Scientist: The target is a universal stress protein family protein from Anaerotignum, possibly just one domain of it. The design is a 71-residue minibinder.

Target sequence: MKTKKENILVLVTAGKESKRFMELAKDAAKAGNGDLYILHVAQGENILESGEMYEMQRLANYGCRLGGQVCLCCEQDVAAYISRFAREKDITGVLLEPPVKKEKKSIWKELLERIAALLPPGTCLLSERELAAAAV

Starting binder: MSENEKYAEHLFNNPDLVFASSREEDGRELFKLVLRLDDDSDEYVLIVVERSGGKIHFTFTPIPESELPRV

Predicted structure:
Amino acid sequence: MKTKKENILVLVTAGKESKRFMELAKDAAKAGNGDLYILHVAQGENILESGEMYEMQRLANYGCRLGGQVCLCCEQDVAAYISRFAREKDITGVLLEPPVKKEKKSIWKELLERIAALLPPGTCLLSERELAAAAV
Amino acid sequence: MSENEKYAEHLFNNPDLVFASSREEDGRELFKLVLRLDDDSDEYVLIVVERSGGKIHFTFTPIPESELPRV
């Protein structure tokens, strides 16, 4: 029997789309017989903005209900951290939740490009659109 | 108090907390917490909080009741 584990990492922002992105990543991990990892990594010294504690708890609980491991941290170089995480956990696919706010999209696209350049061989960026289409 | 420390305090004061322990070694603080996900379930979460060199990482892992730490 040929089985290949597809460990899936989803980066979430604790926004209203975070649960849907976690579900897409879960479906991808299940289809590939692999593990689900959910990461919230903030640039800087704080994992949370003021007043986000309740939503972060709900996010972590939901990720665990899906059977995933949830990691919260902060780093100065987010893309480098993601690359190391992907190597350490043998991640094969990375899904990024885009920001809701329009003014943050250029920063997010720069992050996406840097992650794509730093991911180890055998790790691919996943498309939300393609994953959603496959789940139909 | 930093937002990171406020969140750690929130976990320690969580009414669903069923286990907590701590260890310090070489400037690293490691905290292990177990929370019950729901009042009506046997689903639990192991939370590992590691502080080292001004960094903090929180890891939440689902665990079954059979893997709960004994006290």
């Amino acid at each position: 029997m040929k089985t290949k584990k597809e460990n899936i990492l989803v980066l979430v922002t604790a926004g209203k789309e975070s649960k849907r992105f976690m579900e897409l990543a879960k479906d991808a991990a299940k289809a590939g017989n692999g593990d689900l990892y959910i990461l919230h990594v903030a640039q800087g010294e704080n994992i949370l903005e003021s007043g986000e504690m309740y939503e972060m708890q709900r996010l972590a609980n939901y990720g665990c209900r899906l059977g995933g491991q949830v990691c919260l941290c902060c780093e100065q170089d987010v893309a480098a951290y993601i690359s190391r995480f992907a190597r350490e956990k043998d991640i094969t696919g990375v899904l990024l939740e885009p920001p809701v706010k329009k003014e943050k999209k250029s920063i997010w696209k720069e992050l996406l490009e840097r992650i794509a350049a730093l991911l180890p061989p055998g790790t691919c960026l996943l498309s939300e659109r393609e994953l959603a289409a496959a789940a139909v | 108090m930093s937002e990171n420390e406020k969140y750690a305090e929130h976990l320690f004061n969580n009414p669903d907390l069923v286990f907590a322990s701590s260890r310090e070694e070489d400037g690293r603080e490691l905290f292990k917490l177990v929370l019950r996900l729901d009042d009506d379930s046997d689903e639990y979460v192991l939370i590992v909080v590691e502080r080292s060199g001004g960094k903090i990482h929180f890891t939440f892992t689902p665990i079954p009741e059979s893997e709960l730490p004994r006290v």

Where does the binder sit?

Colleague: Its fourth strand pairs with the target strand carrying V70 and L72. Its first helix meets the target loop around I47 and the helix bearing M53 and Q57. All structures and binding outcomes here are computed predictions, not assay measurements.

Scientist: Each candidate edits the baseline, our best design so far. Edited residues are the binder's, and their partners are the target's. In the fourth strand, F60 rests on A60, V70 and L72, and P62 on C64 and G67. Does F60Y with P62L strengthen or weaken the complex?

Colleague: Neither, in the prediction, so the baseline stays. Y60 keeps those contacts and hydrogen-bonds to Q57, while L62 touches C64. The added hydroxyl seems tolerated.

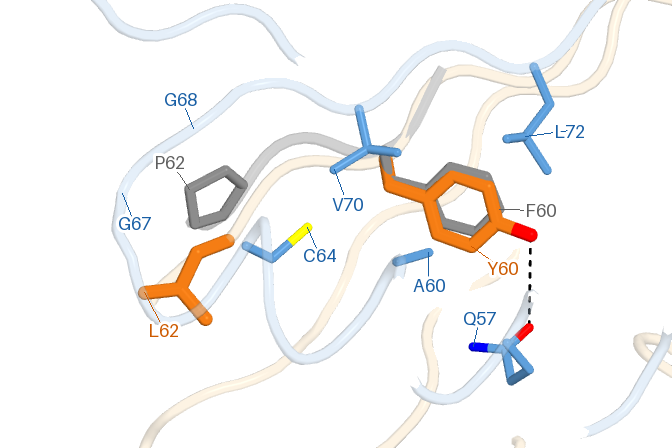
F60Y and P62L near Q57, A60, C64, V70 and L72, with old side chains gray, new ones orange and target residues blue. These views use one predicted model apiece and draw its polar contacts as dashes; a bond that most other predictions lack is treated as absent in the text.

Scientist: Y7, in the first helix, contacts L48, M53 and L72 and hydrogen-bonds to Q57. What does Y7W with F60L do to affinity?

Colleague: It reduces predicted affinity. W7 also reaches M56, and L60 keeps the same partners, so the contacts don't explain the drop.

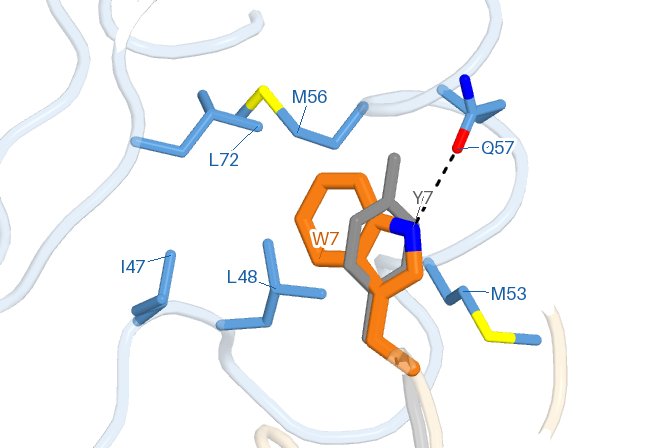
Y7W beside L48, M53, M56, Q57 and L72.

Scientist: Helix residue N4 hydrogen-bonds to the backbone of E45 and I47, L11 grazes Q57, and strand residue F58 lies against I47 and L72. Characterise N4R, L11Y and F58W together.

Colleague: Neutral: modelled binding is about the same. R4 loses its grip on the loop, Y11 gains M53 and a hydrogen bond to Q57, and W58 trades I47 for L48. Gains may offset losses.

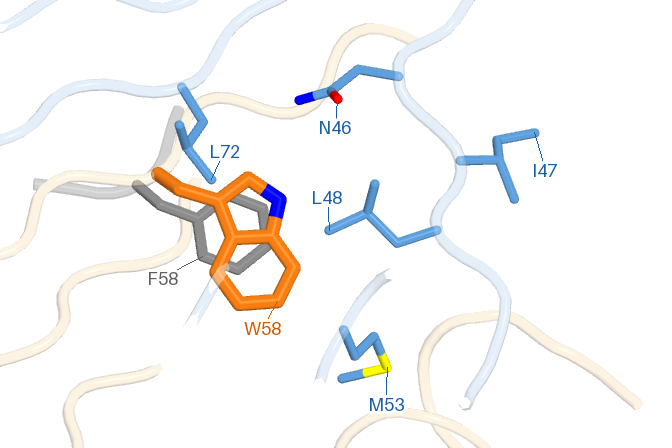
F58W near I47, L48 and L72.

Scientist: Besides Y7 at L48, M53, Q57 and L72, there is L35, a second-strand residue skimming Q57, and H57, a fourth-strand residue on C73 and Y81. What is the expected outcome of Y7F, L35I and H57K?

Colleague: Probably improved binding, and this becomes the baseline. F7 adds M56, and binder H10 now hydrogen-bonds to Q57. I35 stays marginal, and K57 keeps C73. Phenylalanine may suit this largely nonpolar patch, but no edit is isolated.

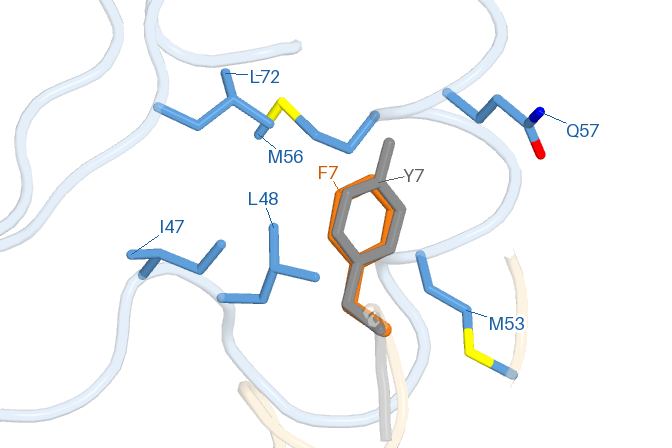
Y7F among L48, M53, M56, Q57 and L72.

Scientist: F7 occupies that patch, and loop residue L37 leans on N61 and R65. Should I expect F7W with L37N to change binding?

Colleague: Yes, for the worse, by prediction. W7 hydrogen-bonds to Q57 while H10 stops doing so, and N37 swaps its packing for a bond to N61's backbone. Both tryptophan candidates fall short, so the larger ring may fit poorly.

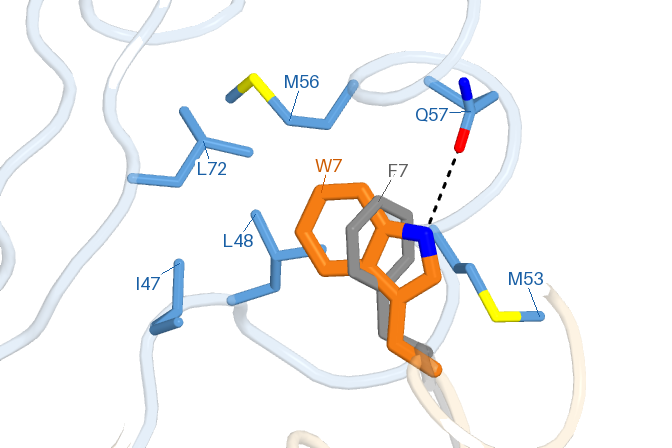
F7W among L48, M53, M56, Q57 and L72.

Scientist: L11 now contacts Q57, loop residue N14 brushes it, and D38 forms a salt bridge with R65. Do L11Y, N14A and D38P strengthen or weaken the complex?

Colleague: They weaken the modelled complex. Y11 and P38 make only glancing contact, and A14 none that lasts. Binder D39 takes over the salt bridge, so the cause is unclear.

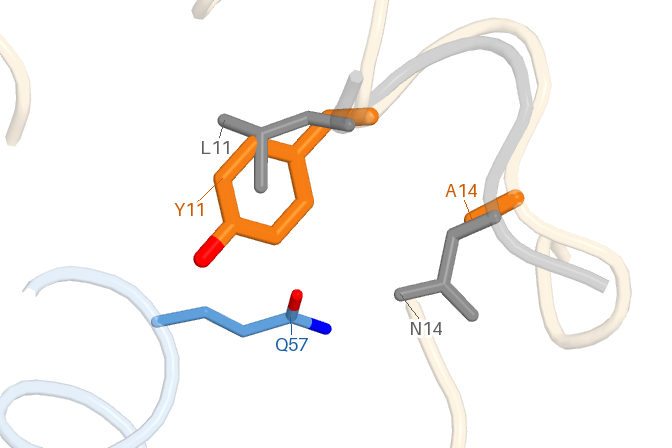
L11Y and N14A near Q57.

Scientist: With L11 on Q57, L37 on N61 and R65, and P62 on C64 and G67, what do L11T, L37H and P62M do to affinity?

Colleague: Predicted affinity falls sharply. T11 loses contact, H37 keeps only R65, and M62 meets C64 and R65. D38's salt bridge disappears, perhaps because the newcomers disturb R65's surroundings.

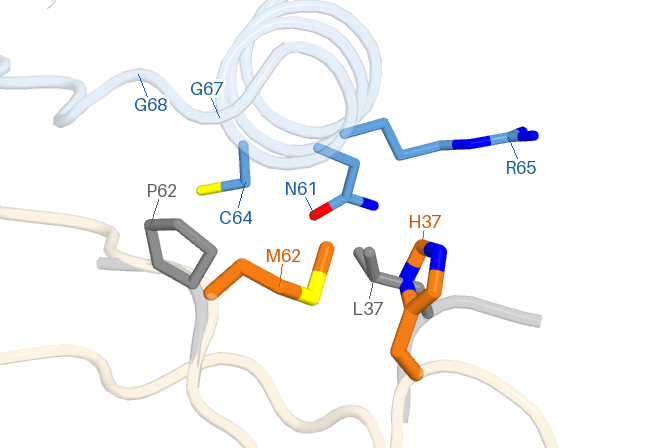
P62M and L37H around N61, C64 and R65.

Scientist: In the fourth strand, K55 only grazes E75 at present, and P62 touches C64 and G67. Characterise K55L with P62I.

Colleague: Unfavourable: computed binding suffers. L55 meets C74 and I62 meets C64, but binder V45 loses C64 and T61 loses its hydrogen bond to Q69. Removing a positive charge near E75 might also matter.

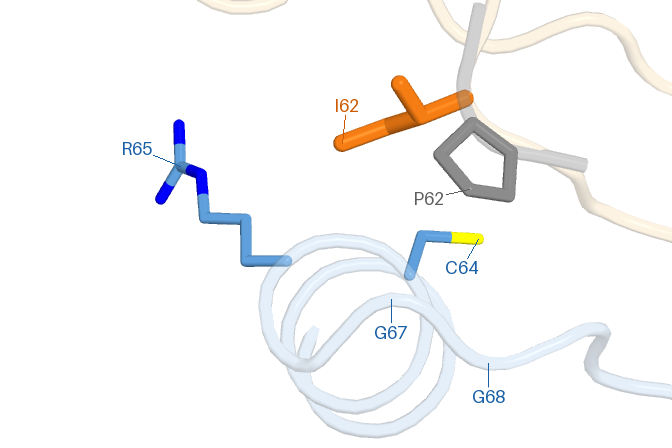
P62I near C64, R65 and G67.

Scientist: F7 sits in its nonpolar patch, H10 touches M53, Y54 and Q57, and L11 touches Q57. What is expected from F7Y, H10F and L11I?

Colleague: Probably much diminished binding. Y7 has no stable contact, F10 retains only M53, and I11 skims Q57. Tyrosine sits well in the starting design, so the combination probably displaces the helix.

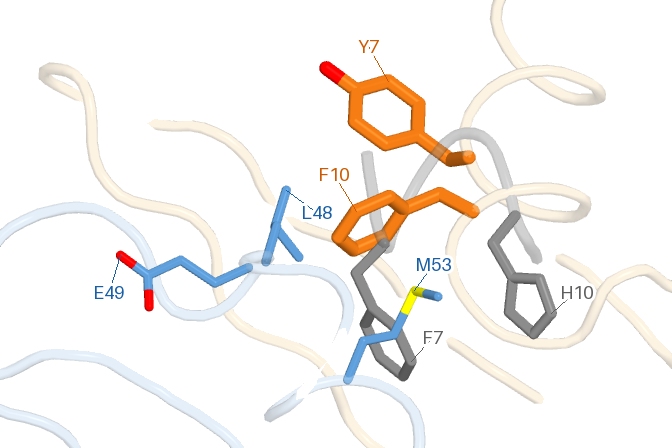
F7Y and H10F near L48, E49 and M53, with the old binder laid onto the new pose.

Scientist: F60 covers A60, V70 and L72, and T61 hydrogen-bonds to Q69. Should I expect F60G with T61M to change binding?

Colleague: Yes, the prediction is far worse. G60 keeps only the backbone bond to V70, and M61 loses the bond to Q69. Glycine likely leaves the hydrophobic surface uncovered and makes the strand floppier.

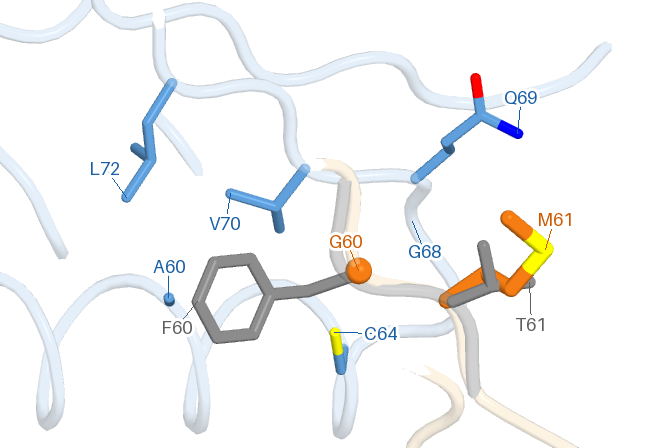
F60G and T61M near A60, Q69, V70 and L72.

Scientist: Helix residue E3 lies along L48, E49 and S50, and F60 still covers A60, V70 and L72. Does E3L with F60R strengthen or weaken the complex?

Colleague: It greatly weakens the predicted complex, and the binder cannot be placed reliably. Burying arginine's charge against nonpolar residues is a plausible cause.

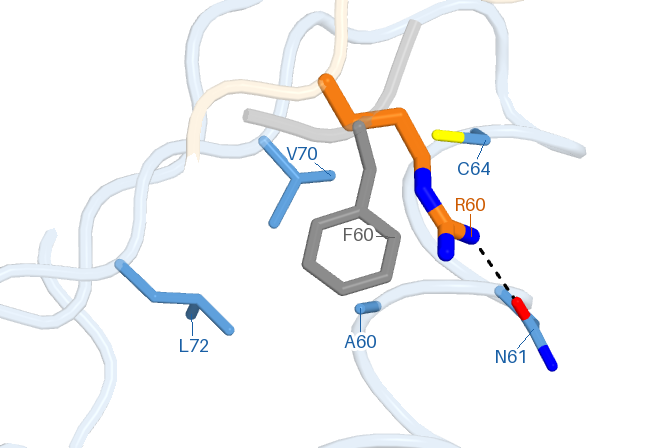
F60R near A60, V70 and L72.

Scientist: N4 touches N46 and bonds to the backbone of E45 and I47, while P62 meets C64 and G67. What does N4D with P62L do to affinity?

Colleague: It raises predicted affinity, giving a new baseline. D4 hydrogen-bonds to the backbone of I47 and L48, and L62 rests on C64. A carboxylate suits exposed backbone NH groups. P62L brings no gain alongside F60Y, which points toward D4 without isolating it.

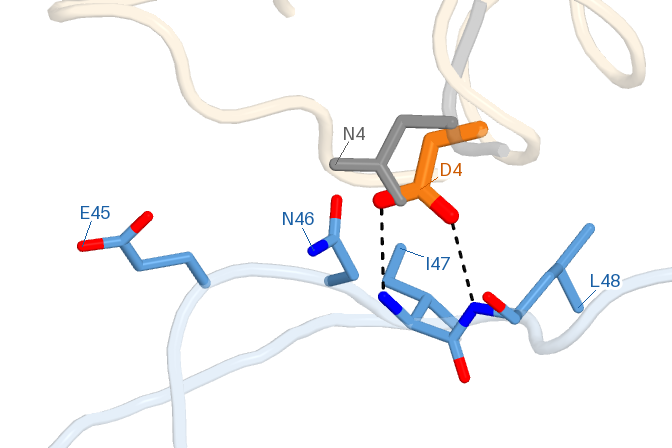
N4D at the loop of E45, N46, I47 and L48.

Scientist: S2, just before the helix, brushes N46, and F60 keeps its usual partners. Characterise S2Y with F60V.

Colleague: Very unfavourable in the model. Y2 stays peripheral. V60 keeps the backbone bond and touches C64, but no longer packs against A60, V70 or L72. Valine is probably too short.

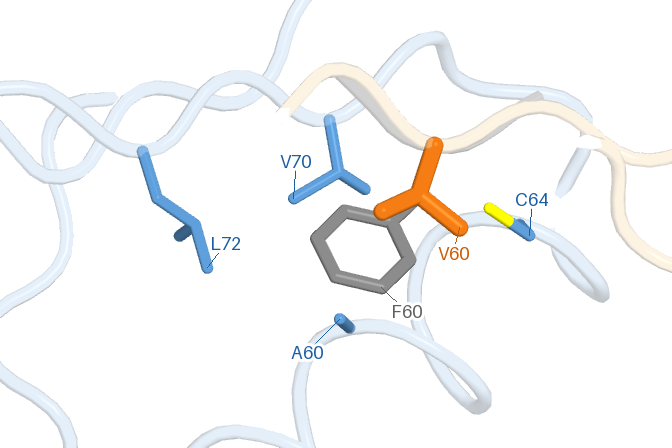
F60V near A60, C64, V70 and L72.

Scientist: L11 now grazes Q57, D38 pairs with R65, and L62 touches C64. What is expected from L11Y, D38H and L62F?

Colleague: Probably unchanged binding, so the baseline stays. Y11 remains marginal, H38 loses the salt bridge, and F62 reaches C64 and R65. That bridge appears dispensable here, unless F62 compensates.

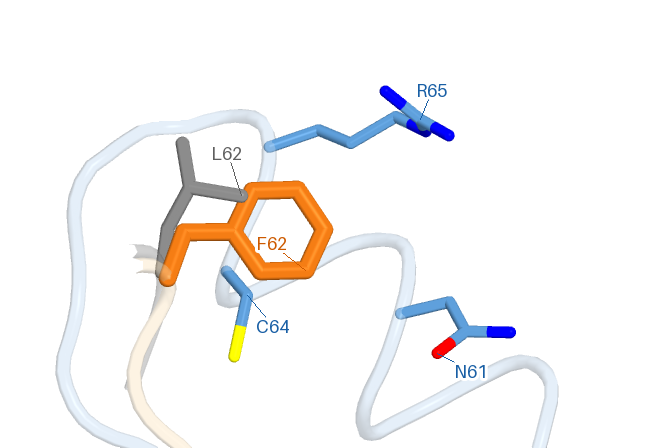
L62F near N61, C64 and R65.

Scientist: H10 contacts M53 and Y54 and hydrogen-bonds to Q57, and strand residue T59 touches Q69. Should I expect H10F with T59I to change binding?

Colleague: No, predicted binding stays about level. F10 lies against the same residues without the hydrogen bond, and I59 keeps Q69. Ring packing may suffice while the helix stays seated.

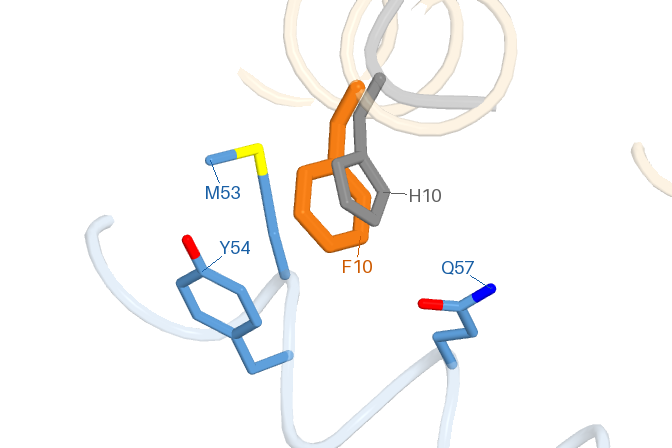
H10F against M53, Y54 and Q57.

Scientist: E3 lies along L48, E49 and S50, and H10 meets M53, Y54 and Q57. Does E3Q with H10Y strengthen or weaken the complex?

Colleague: Neither, as modelled. Q3 keeps L48 and S50, and Y10 keeps histidine's partners. E3's charge seems unnecessary.

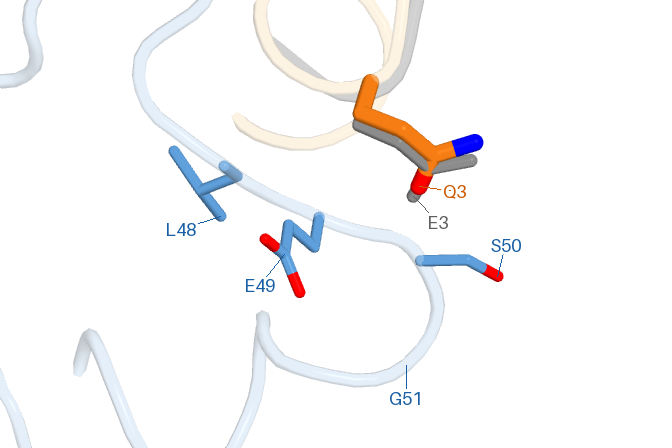
E3Q beside L48, E49 and S50.

Scientist: With E3 on that loop and L62 on C64, what does E3N with L62K do to affinity?

Colleague: It leaves predicted affinity about where it is. N3 hydrogen-bonds to L48's backbone, and K62 still touches C64, presumably through its aliphatic stem.

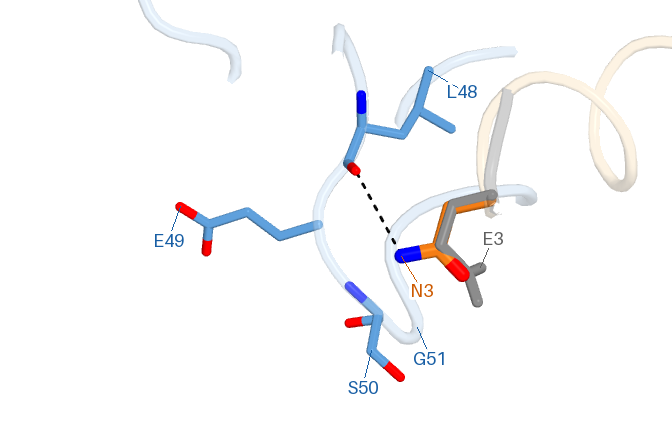
E3N beside L48, E49 and S50.

Scientist: H10 sits on M53, Y54 and Q57, and F60 on A60, V70 and L72. Characterise H10V with F60K.

Colleague: Strongly unfavourable: predicted binding suffers badly, and no dependable arrangement emerges. As with arginine, a buried charge at binder position 60 is the suspect, though losing H10's ring may contribute.

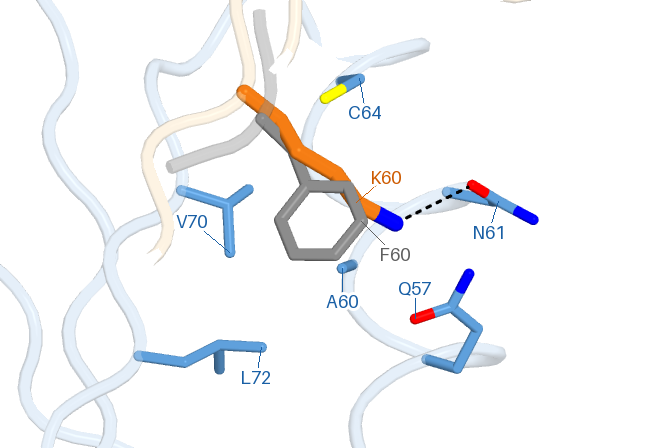
F60K near A60, V70 and L72.

Scientist: Which design comes out best?

Colleague: The baseline carrying Y7F, L35I, H57K, N4D and P62L. It is predicted to bind far better than the start, with a confidently modelled interface.

Final binder: MSEDEKFAEHLFNNPDLVFASSREEDGRELFKLVIRLDDDSDEYVLIVVERSGGKIKFTFTLIPESELPRV

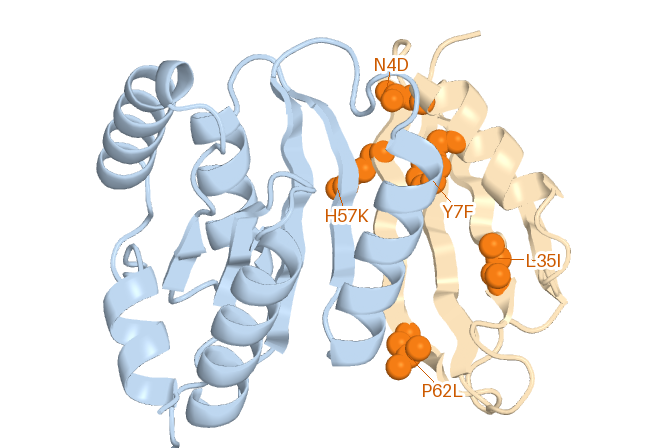
The whole final complex, target pale blue and binder pale orange, with side chains that differ from the start as orange spheres.

Scientist: What does this target want from a binder?

Colleague: The predictions favor strand pairing through binder F58 and F60 to target L72 and V70, with an aromatic ring at binder position 60. On the binder's helix, they favor phenylalanine at 7 against target L48 and M53, aspartate at 4 against the loop backbone, and a ring at 10. Binder positions 3 and 62 accept several side chains. Most edits come in groups, so the warnings are inferences: avoid tryptophan at 7, be wary of replacing L37, and above all keep small or positively charged residues out of position 60.